Scientist: The target is cytomegalovirus protein UL30A: MAAPRDEQWARFSELRVRWCLRSQLNVCDIEEFCTFYSALSIRDQEDFNREVDEEVQRERLERLRQARQRLKQTYICLGG

The starting binder is a nanobody: QVQLQESGGGLVQAGGSLRLSCTTSGLTLDPYVLSWFRQAPGEEREFVGAIGSRSGKTDYADSVKGRFTISRDNAKNTFYLQMNSLKTEDTAVYYCAALVQDPDVPGRLKYYWGQGTQVTVSS

This is the structural model for those sequences.
């Protein structure tokens, strides 16, 4: 896949976010990510890591919000 | 102690060939990829190519595609960079590197670097 950098960046960002959130990934996808990451300049690696960290935090907050909403649904169903 | 050691550098005429070797030791975790980088004086370190440790899939910088080949010895902790059709612009210090899961910081990736070997291509 000789996709433009923006497409590769988006694909591997999503993959890394899933990896950081403990999704199961196959070895080939992990190695493909590592090859992509190794080819980035140091500055691009820093930018990539920052974007991934931001998205991971956003997803973790969303998961907490959904968990709190499920607790509210439980109280509504129980009459509380 | 993790060590990567390059060998095989030297002086070669343009159009010639050279094979670099990288021997790894002390790694407690299998690396995800094994890579070659190079750095010419006054320039930033540049990616040359990589090989996936489990898949064996290779990838290369555009400037070296078709001329350089990375391979690995299945029985040893050694991988290679075969450089053919060398040009004067290939003159640089060549580094091998291993990208692993950081043993000290879960969830982080870490590079281990070799000391470098000089390749000089004369015209």
């Amino acid at each position: 896949m000789a996709a433009p950098r923006d497409e590769q960046w988006a694909r591997f960002s999503e993959l890394r976010v899933r990896w950081c959130l403990r999704s199961q990934l196959n070895v080939c996808d992990i190695e493909e990510f590592c090859t992509f990451y190794s080819a980035l300049s140091i500055r691009d690696q820093e930018d990539f890591n920052r974007e991934v960290d931001e998205e991971v935090q956003r997803e973790r907050l969303e998961r907490l919000r959904q968990a709190r909403q499920r607790l509210k649904q439980t109280y509504i169903c129980l009459g509380g | 102690q993790v060590q990567l050691q390059e060998s095989g550098g030297g002086l070669v005429q343009a159009g010639g060939s050279l094979r670099l070797s990288c021997t790894t030791s002390g790694l407690t975790l299998d690396p995800y990829v094994l890579s070659w980088f190079r750095q010419a004086p006054g320039e930033e370190r540049e990616f040359v190519g990589a090989i996936g440790s489990r898949s064996g899939k290779t990838d290369y910088a555009d400037s070296v595609k078709g001329r350089f080949t990375i391979s690995r010895d299945n029985a040893k902790n050694t991988f290679y960079l075969q450089m053919n059709s060398l040009k004067t612009e290939d003159t640089a210090v060549y580094y091998c590197a291993a990208l692993v899961q950081d043993p000290d910081v879960p969830g982080r990736l870490k590079y281990y670097w070799g000391q470098g070997t000089q390749v000089t291509v004369s015209s």

Where do they meet?

Colleague: On a largely helical surface of UL30A. The binder's CDR1 and CDR3 loops cover a hydrophobic patch of target Trp19, Ile30, Phe33 and Cys34. CDR2 hydrogen-bonds to target Glu31, and CDR3 to target Arg16 and Ser38. The structures and every shift in binding are computed, with no measurement to confirm them. All mutations are in the nanobody, numbered sequentially, and each mutant is compared with the reference, the best design so far.

Scientist: If Gly52Asn + Arg54Lys were built, would it beat the starting design?

Colleague: Probably not; it is predicted to fall short. Gly52 sits at the edge of target Glu31, while Arg54 lies against target Val27 and Glu31. The mutant has no reliable pose, so crowding by the new asparagine is only a guess.

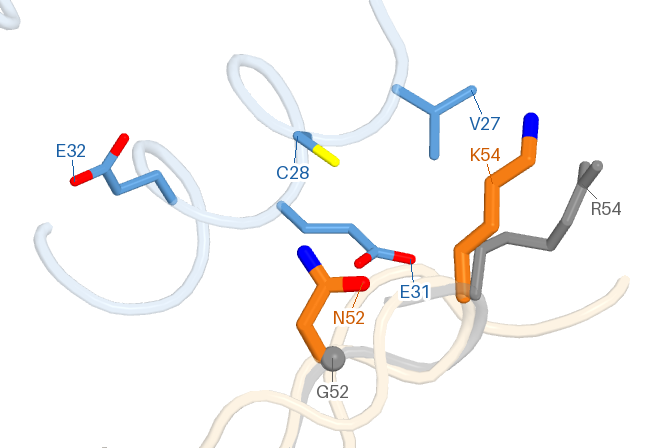
Gly52Asn + Arg54Lys overlaid on the reference pose, with old side chains gray, new ones orange, and target Val27, Cys28, Glu31 and Glu32 blue. Each close-up shows one of several predicted models, with close polar atoms joined by dashes; some don't hold up in repeat predictions, and the text doesn't count them.

Scientist: Does Gly52Asn + Ser55Lys + Tyr111Glu reduce binding?

Colleague: Yes, it is predicted to. In the reference, Ser55 hydrogen-bonds to target Glu31 and Tyr111 to target Ser38. Charged replacements could disrupt those bonds, though the mutant cannot be placed with confidence.

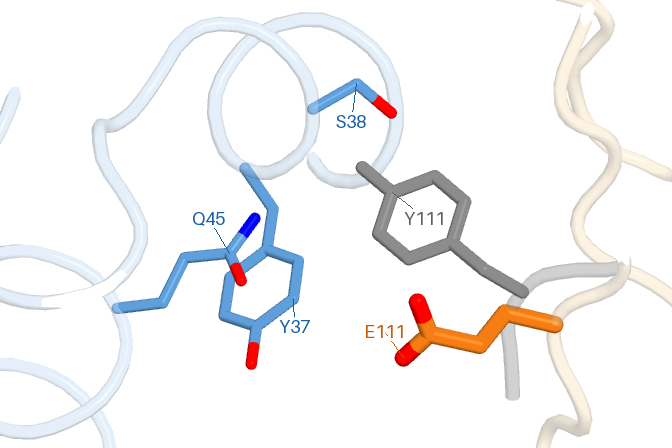
Tyr111Glu overlaid on the reference pose, near target Tyr37, Ser38 and Gln45.

Scientist: What should Arg54Asn + Gly107Ser do to complex formation?

Colleague: It is predicted to leave it about the same, so the reference stays. Asn54 no longer rests against target Glu31 but keeps the backbone hydrogen bond to it, and Ser107 keeps the one to target Arg16. Bonds through the backbone can survive a change of side chain.

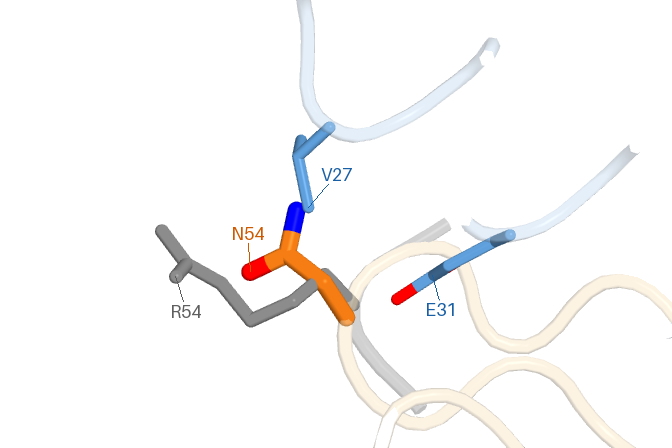
Arg54Asn beside target Val27 and Glu31.

Scientist: Would Tyr32Gln + Arg108Tyr + Leu109Phe outdo the reference?

Colleague: Probably not; weaker binding is expected. Tyr32 covers target Trp19, Ile30 and Cys34, Leu109 meets target Trp19 and Phe33, and Arg108 is peripheral. No dependable pose emerges, but glutamine may be too polar for that patch, or phenylalanine too bulky at 109.

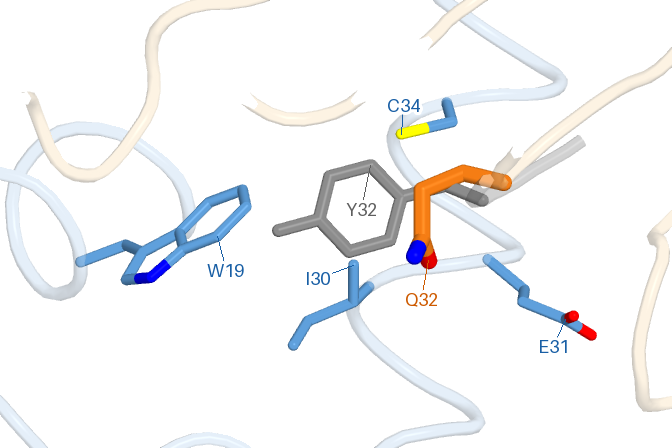
Tyr32Gln with target Trp19, Ile30, Glu31 and Cys34.

Scientist: Does Leu29Phe + Tyr32Phe + Arg54Ser weaken binding?

Colleague: No, predicted binding holds, and the reference is unchanged. Phe32 touches the same target residues as tyrosine, suggesting that the ring matters more than the hydroxyl. Ser54 retains only the backbone bond to target Glu31, and position 29 has no consistent contact either way.

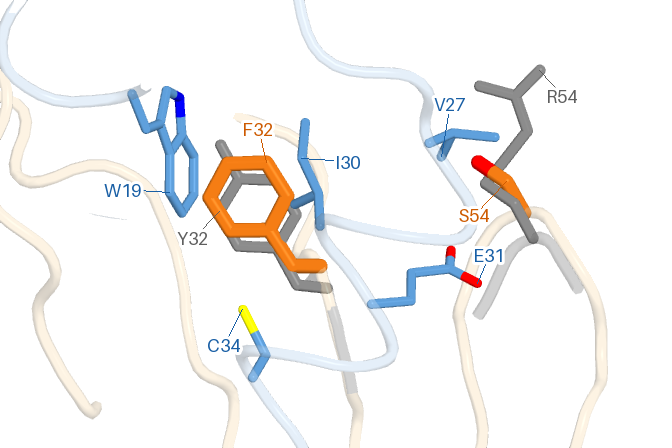
Tyr32Phe + Arg54Ser with target Trp19, Val27, Ile30, Glu31 and Cys34.

Scientist: Predict how Ser35Glu + Gly52Glu + Tyr111Gln affects complex formation.

Colleague: It is predicted to be disfavoured, with no trustworthy pose. Ser35 and Gly52 only graze target Ser38 and Glu31, respectively. Glutamates may crowd those spots, and one at 52 could repel target Glu31. The ring resting on target Ser38 also goes.

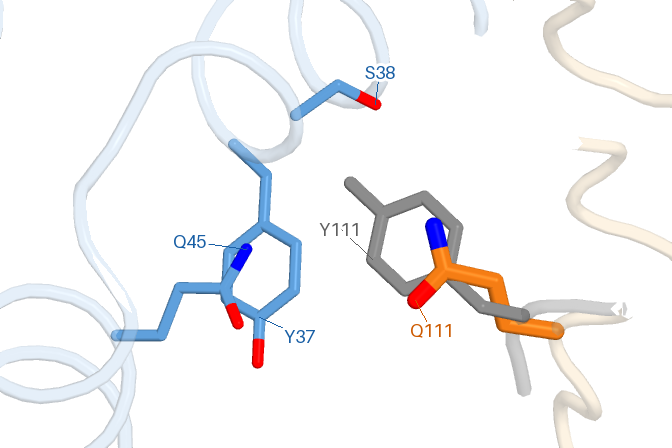
Tyr111Gln overlaid on the reference pose, near target Tyr37, Ser38 and Gln45.

Scientist: Would a Val33Ile + Gly107Trp mutant beat the reference?

Colleague: Most likely, yes, by a large predicted margin, and it becomes the reference. Trp107 keeps the backbone bond to target Arg16 and lays its broad ring against target Trp19, Cys20 and Arg22. Ile33 touches target Glu31 and Cys34 as valine does, perhaps more snugly. Binder Tyr32 also gains contact with target Val27, and binder Leu109 with target Cys34. More buried surface plausibly helps, but neither mutation can take sole credit.

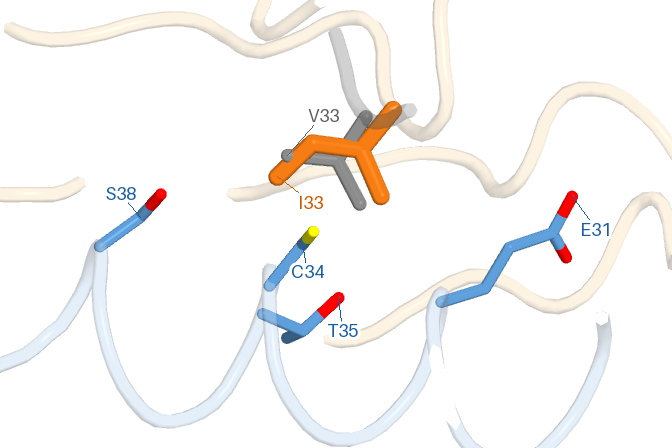
Val33Ile with target Glu31, Cys34, Thr35 and Ser38.

Scientist: Does Ile33Val + Arg54Ser reduce binding?

Colleague: Yes, the predicted drop is large. Yet Val33 still meets target Glu31 and Cys34, and Ser54 keeps arginine's contacts while adding a hydrogen bond to target Glu31. The contacts don't explain the loss, though the earlier tolerance of serine casts suspicion on the smaller residue at 33.

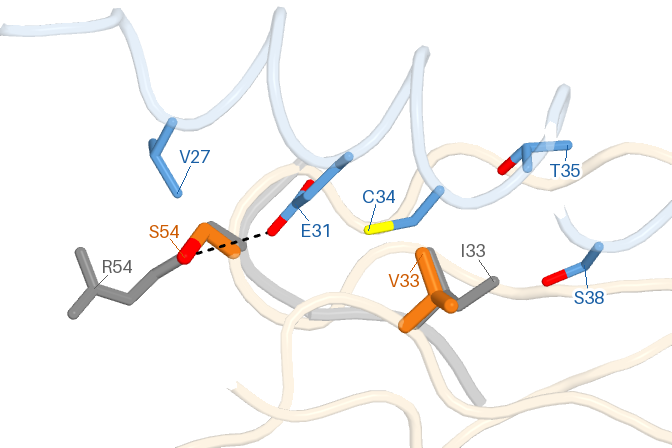
Ile33Val + Arg54Ser with target Val27, Glu31, Cys34, Thr35 and Ser38.

Scientist: How should Tyr32Arg + Pro106Leu + Arg108Gln affect the complex?

Colleague: Its formation is predicted to be strongly disfavoured, and the pose is uncertain. In the reference, Pro106 and Arg108 merely brush the target, whereas Tyr32 lies across its hydrophobic patch. Putting a charge there is a likely cost.

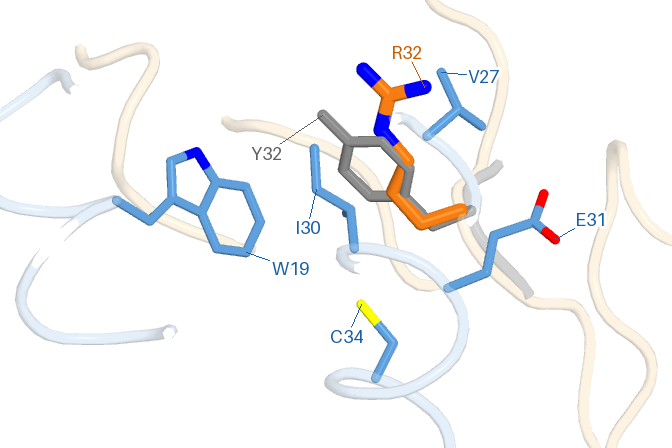
Tyr32Arg with target Trp19, Val27, Ile30 and Cys34.

Scientist: Would Gly52His + Trp107Gln bind better than the reference?

Colleague: Probably not; it is predicted to fall far short. Glutamine lacks the ring that covers target Trp19, Cys20 and Arg22, and histidine adds bulk near target Glu31. Without a credible pose, either could be responsible.

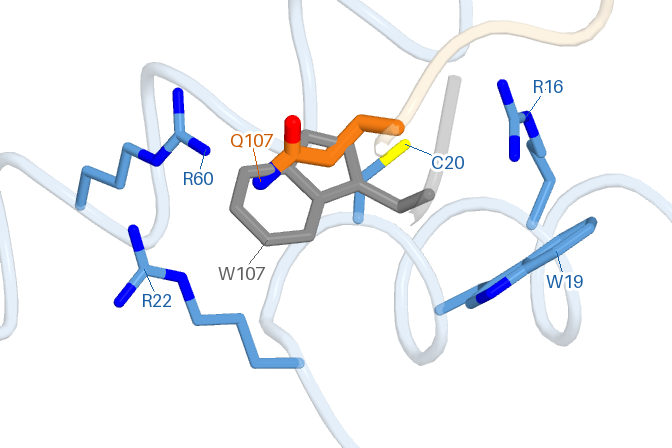
Trp107Gln overlaid on the reference pose, near target Arg16, Trp19, Cys20 and Arg22.

Scientist: Does Ile33Val + Ser55Thr cost any binding?

Colleague: Yes, computed binding falls. Val33 keeps the same partners, and Thr55 preserves the hydrogen bonds to target Glu31 while reaching target Cys28. However, binder Tyr32 loses target Val27, and binder Lys57 loses a salt bridge to target Glu32, which may reflect a poorer overall fit.

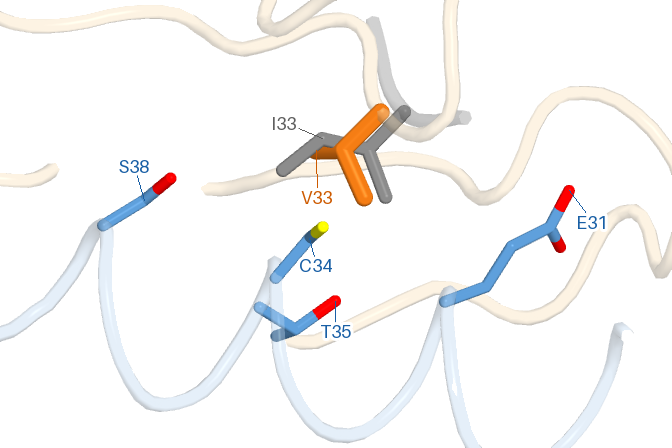
Ile33Val with target Glu31, Cys34, Thr35 and Ser38.

Scientist: What is the prediction for Ile33Val + Ala50Leu + Arg108Met?

Colleague: Complex formation is predicted to be disfavoured. The binder shifts, with Leu50 against target Thr35 and Met108 against target Asn49 and Asp53. Val33 loses target Glu31, binder Trp107 trades its backbone bond to target Arg16 for a hydrogen bond to target Asp53, and the binder's Lys57 salt bridge goes. The new contacts apparently fail to repay the losses.

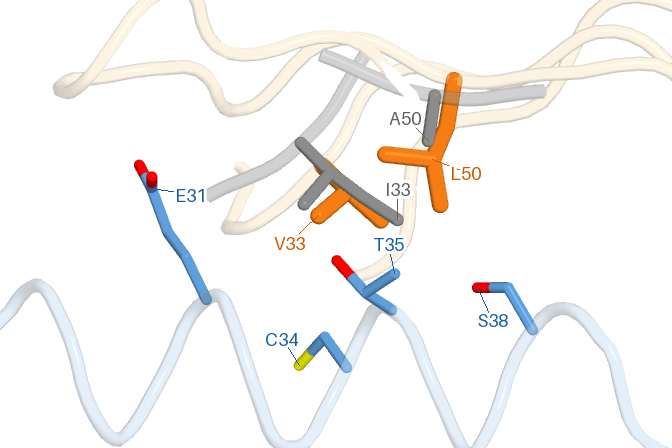
Ile33Val + Ala50Leu with target Glu31, Cys34, Thr35 and Ser38.

Scientist: If built, would Tyr32Asn + Gly52Ala + Trp107Gly surpass the reference?

Colleague: Probably not; far weaker binding is expected, and no pose is convincing. The rings at 32 and 107 both lean on target Trp19 in the reference. Removing them could account for the loss, so this says little about alanine at 52.

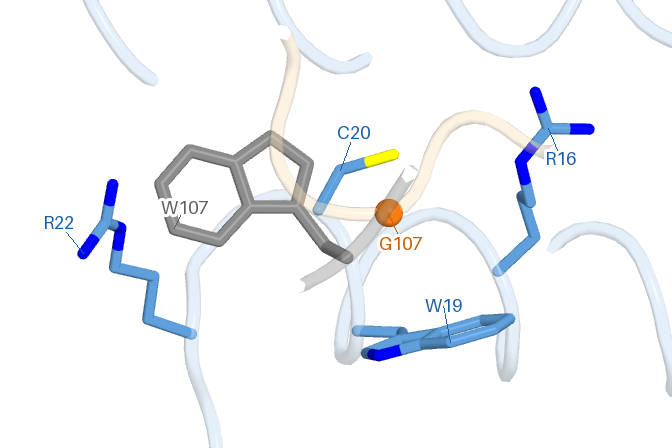
Trp107Gly with target Arg16, Trp19, Cys20 and Arg22.

Scientist: Does Tyr32Ile + Ile33Val + Trp107Gly reduce binding?

Colleague: Yes, sharply, in the prediction. It undoes both adopted mutations and replaces the ring over target Trp19, Ile30 and Cys34 with a branched chain. Lost packing is a reasonable inference, but the pose is unresolved and isoleucine's share is unknown.

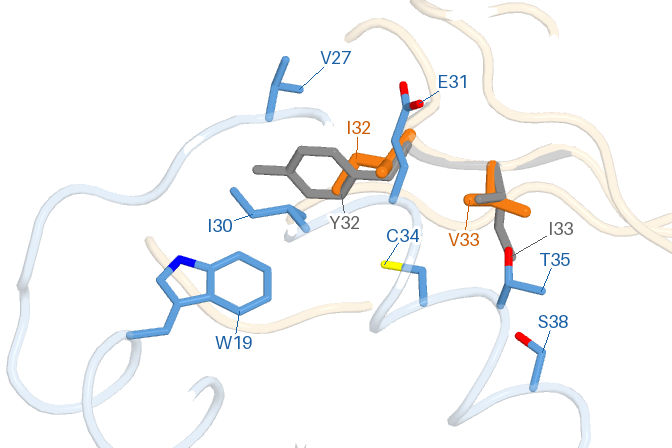
Tyr32Ile + Ile33Val overlaid on the reference pose, near target Trp19, Ile30, Glu31 and Cys34.

Scientist: Predict the effect of Arg54Ser + Ser55Thr + Tyr111Phe on complex formation.

Colleague: It is predicted to be favoured, making this the new reference. Phe111 gives up the hydrogen bond to target Ser38 and settles against target Tyr37 and Ser38. Thr55 keeps its bonds to target Glu31 and adds packing there, while Ser54 keeps the backbone bond but leaves target Val27. Binder Arg108 gains a salt bridge to target Asp53, and binder Leu109 reaches target Arg16. These gains seem to outweigh binder Trp107 losing target Trp19 and Cys20, and binder Tyr32 losing target Val27, though no mutation's effect is isolated.

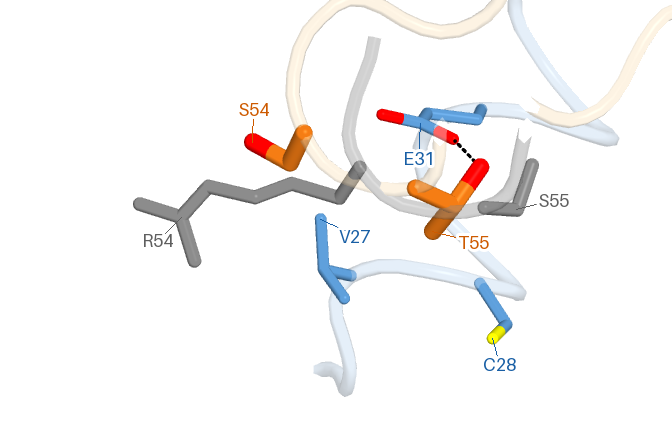
Arg54Ser + Ser55Thr with target Val27, Cys28 and Glu31.

Scientist: Would Tyr32Asp + Ser54Met + Thr55Ser beat that reference?

Colleague: Probably not; it is predicted to be far weaker, with no reliable placement. Aspartate would bring a charge to target Trp19, Ile30 and Cys34, and serine lacks threonine's methyl group for packing against target Glu31. Both changes may contribute.

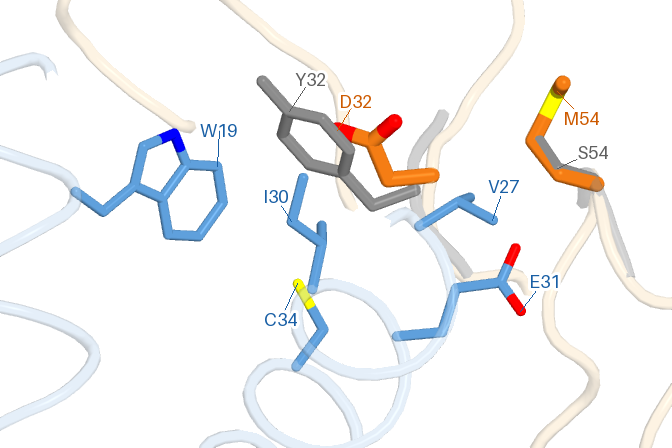
Tyr32Asp + Ser54Met overlaid on the reference pose, near target Trp19, Val27, Ile30, Glu31 and Cys34.

Scientist: Does Tyr32Phe + Leu99Arg lower binding?

Colleague: Yes, a large loss is predicted. Leu99 rests on target Cys34, where a long, charged arginine could be hard to bury. Since an earlier mutant tolerates Phe32, Arg99 is the likelier cause, although there is no firm pose to check.

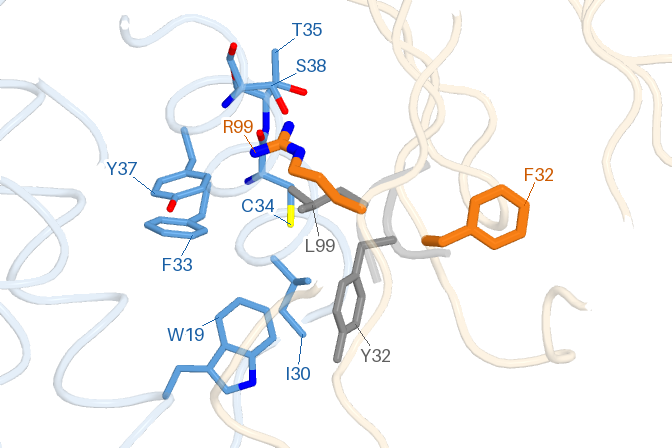
Tyr32Phe + Leu99Arg with target Trp19, Ile30, Phe33, Cys34 and Tyr37.

Scientist: Which design comes out best overall?

Colleague: The one carrying Val33Ile + Arg54Ser + Ser55Thr + Gly107Trp + Tyr111Phe: QVQLQESGGGLVQAGGSLRLSCTTSGLTLDPYILSWFRQAPGEEREFVGAIGSSTGKTDYADSVKGRFTISRDNAKNTFYLQMNSLKTEDTAVYYCAALVQDPDVPWRLKFYWGQGTQVTVSS

It is predicted to bind far better than the start, with moderate confidence in the modelled interface.

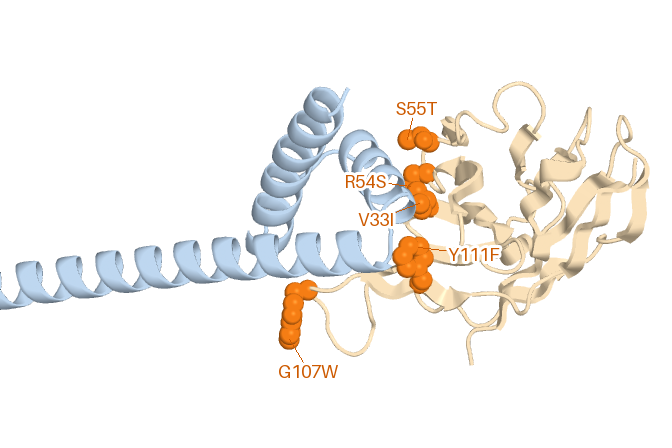
The final complex, with the target pale blue, the binder pale orange and the side chains that differ from the start as orange spheres.

Scientist: So what does this target want from a binder?

Colleague: The predictions favour hydrophobic cover around target Trp19 and Cys34, from an aromatic ring at binder position 32, isoleucine at 33 and leucines at 99 and 109. They also favour tryptophan at 107, backbone-bonded to target Arg16, although its ring contacts vary. Target Glu31 takes backbone bonds from binder positions 53 to 55, with a small hydroxyl side chain at 55 and some freedom at 54. Phenylalanine at 111 suits target Tyr37 and Ser38, and arginine at 108 can pair with target Asp53.

They argue against polar or charged replacements for the ring at 32, arginine at 99, a return to valine at 33, and replacing binder Gly52. Every mutant combines several changes, so each of these preferences remains an inference.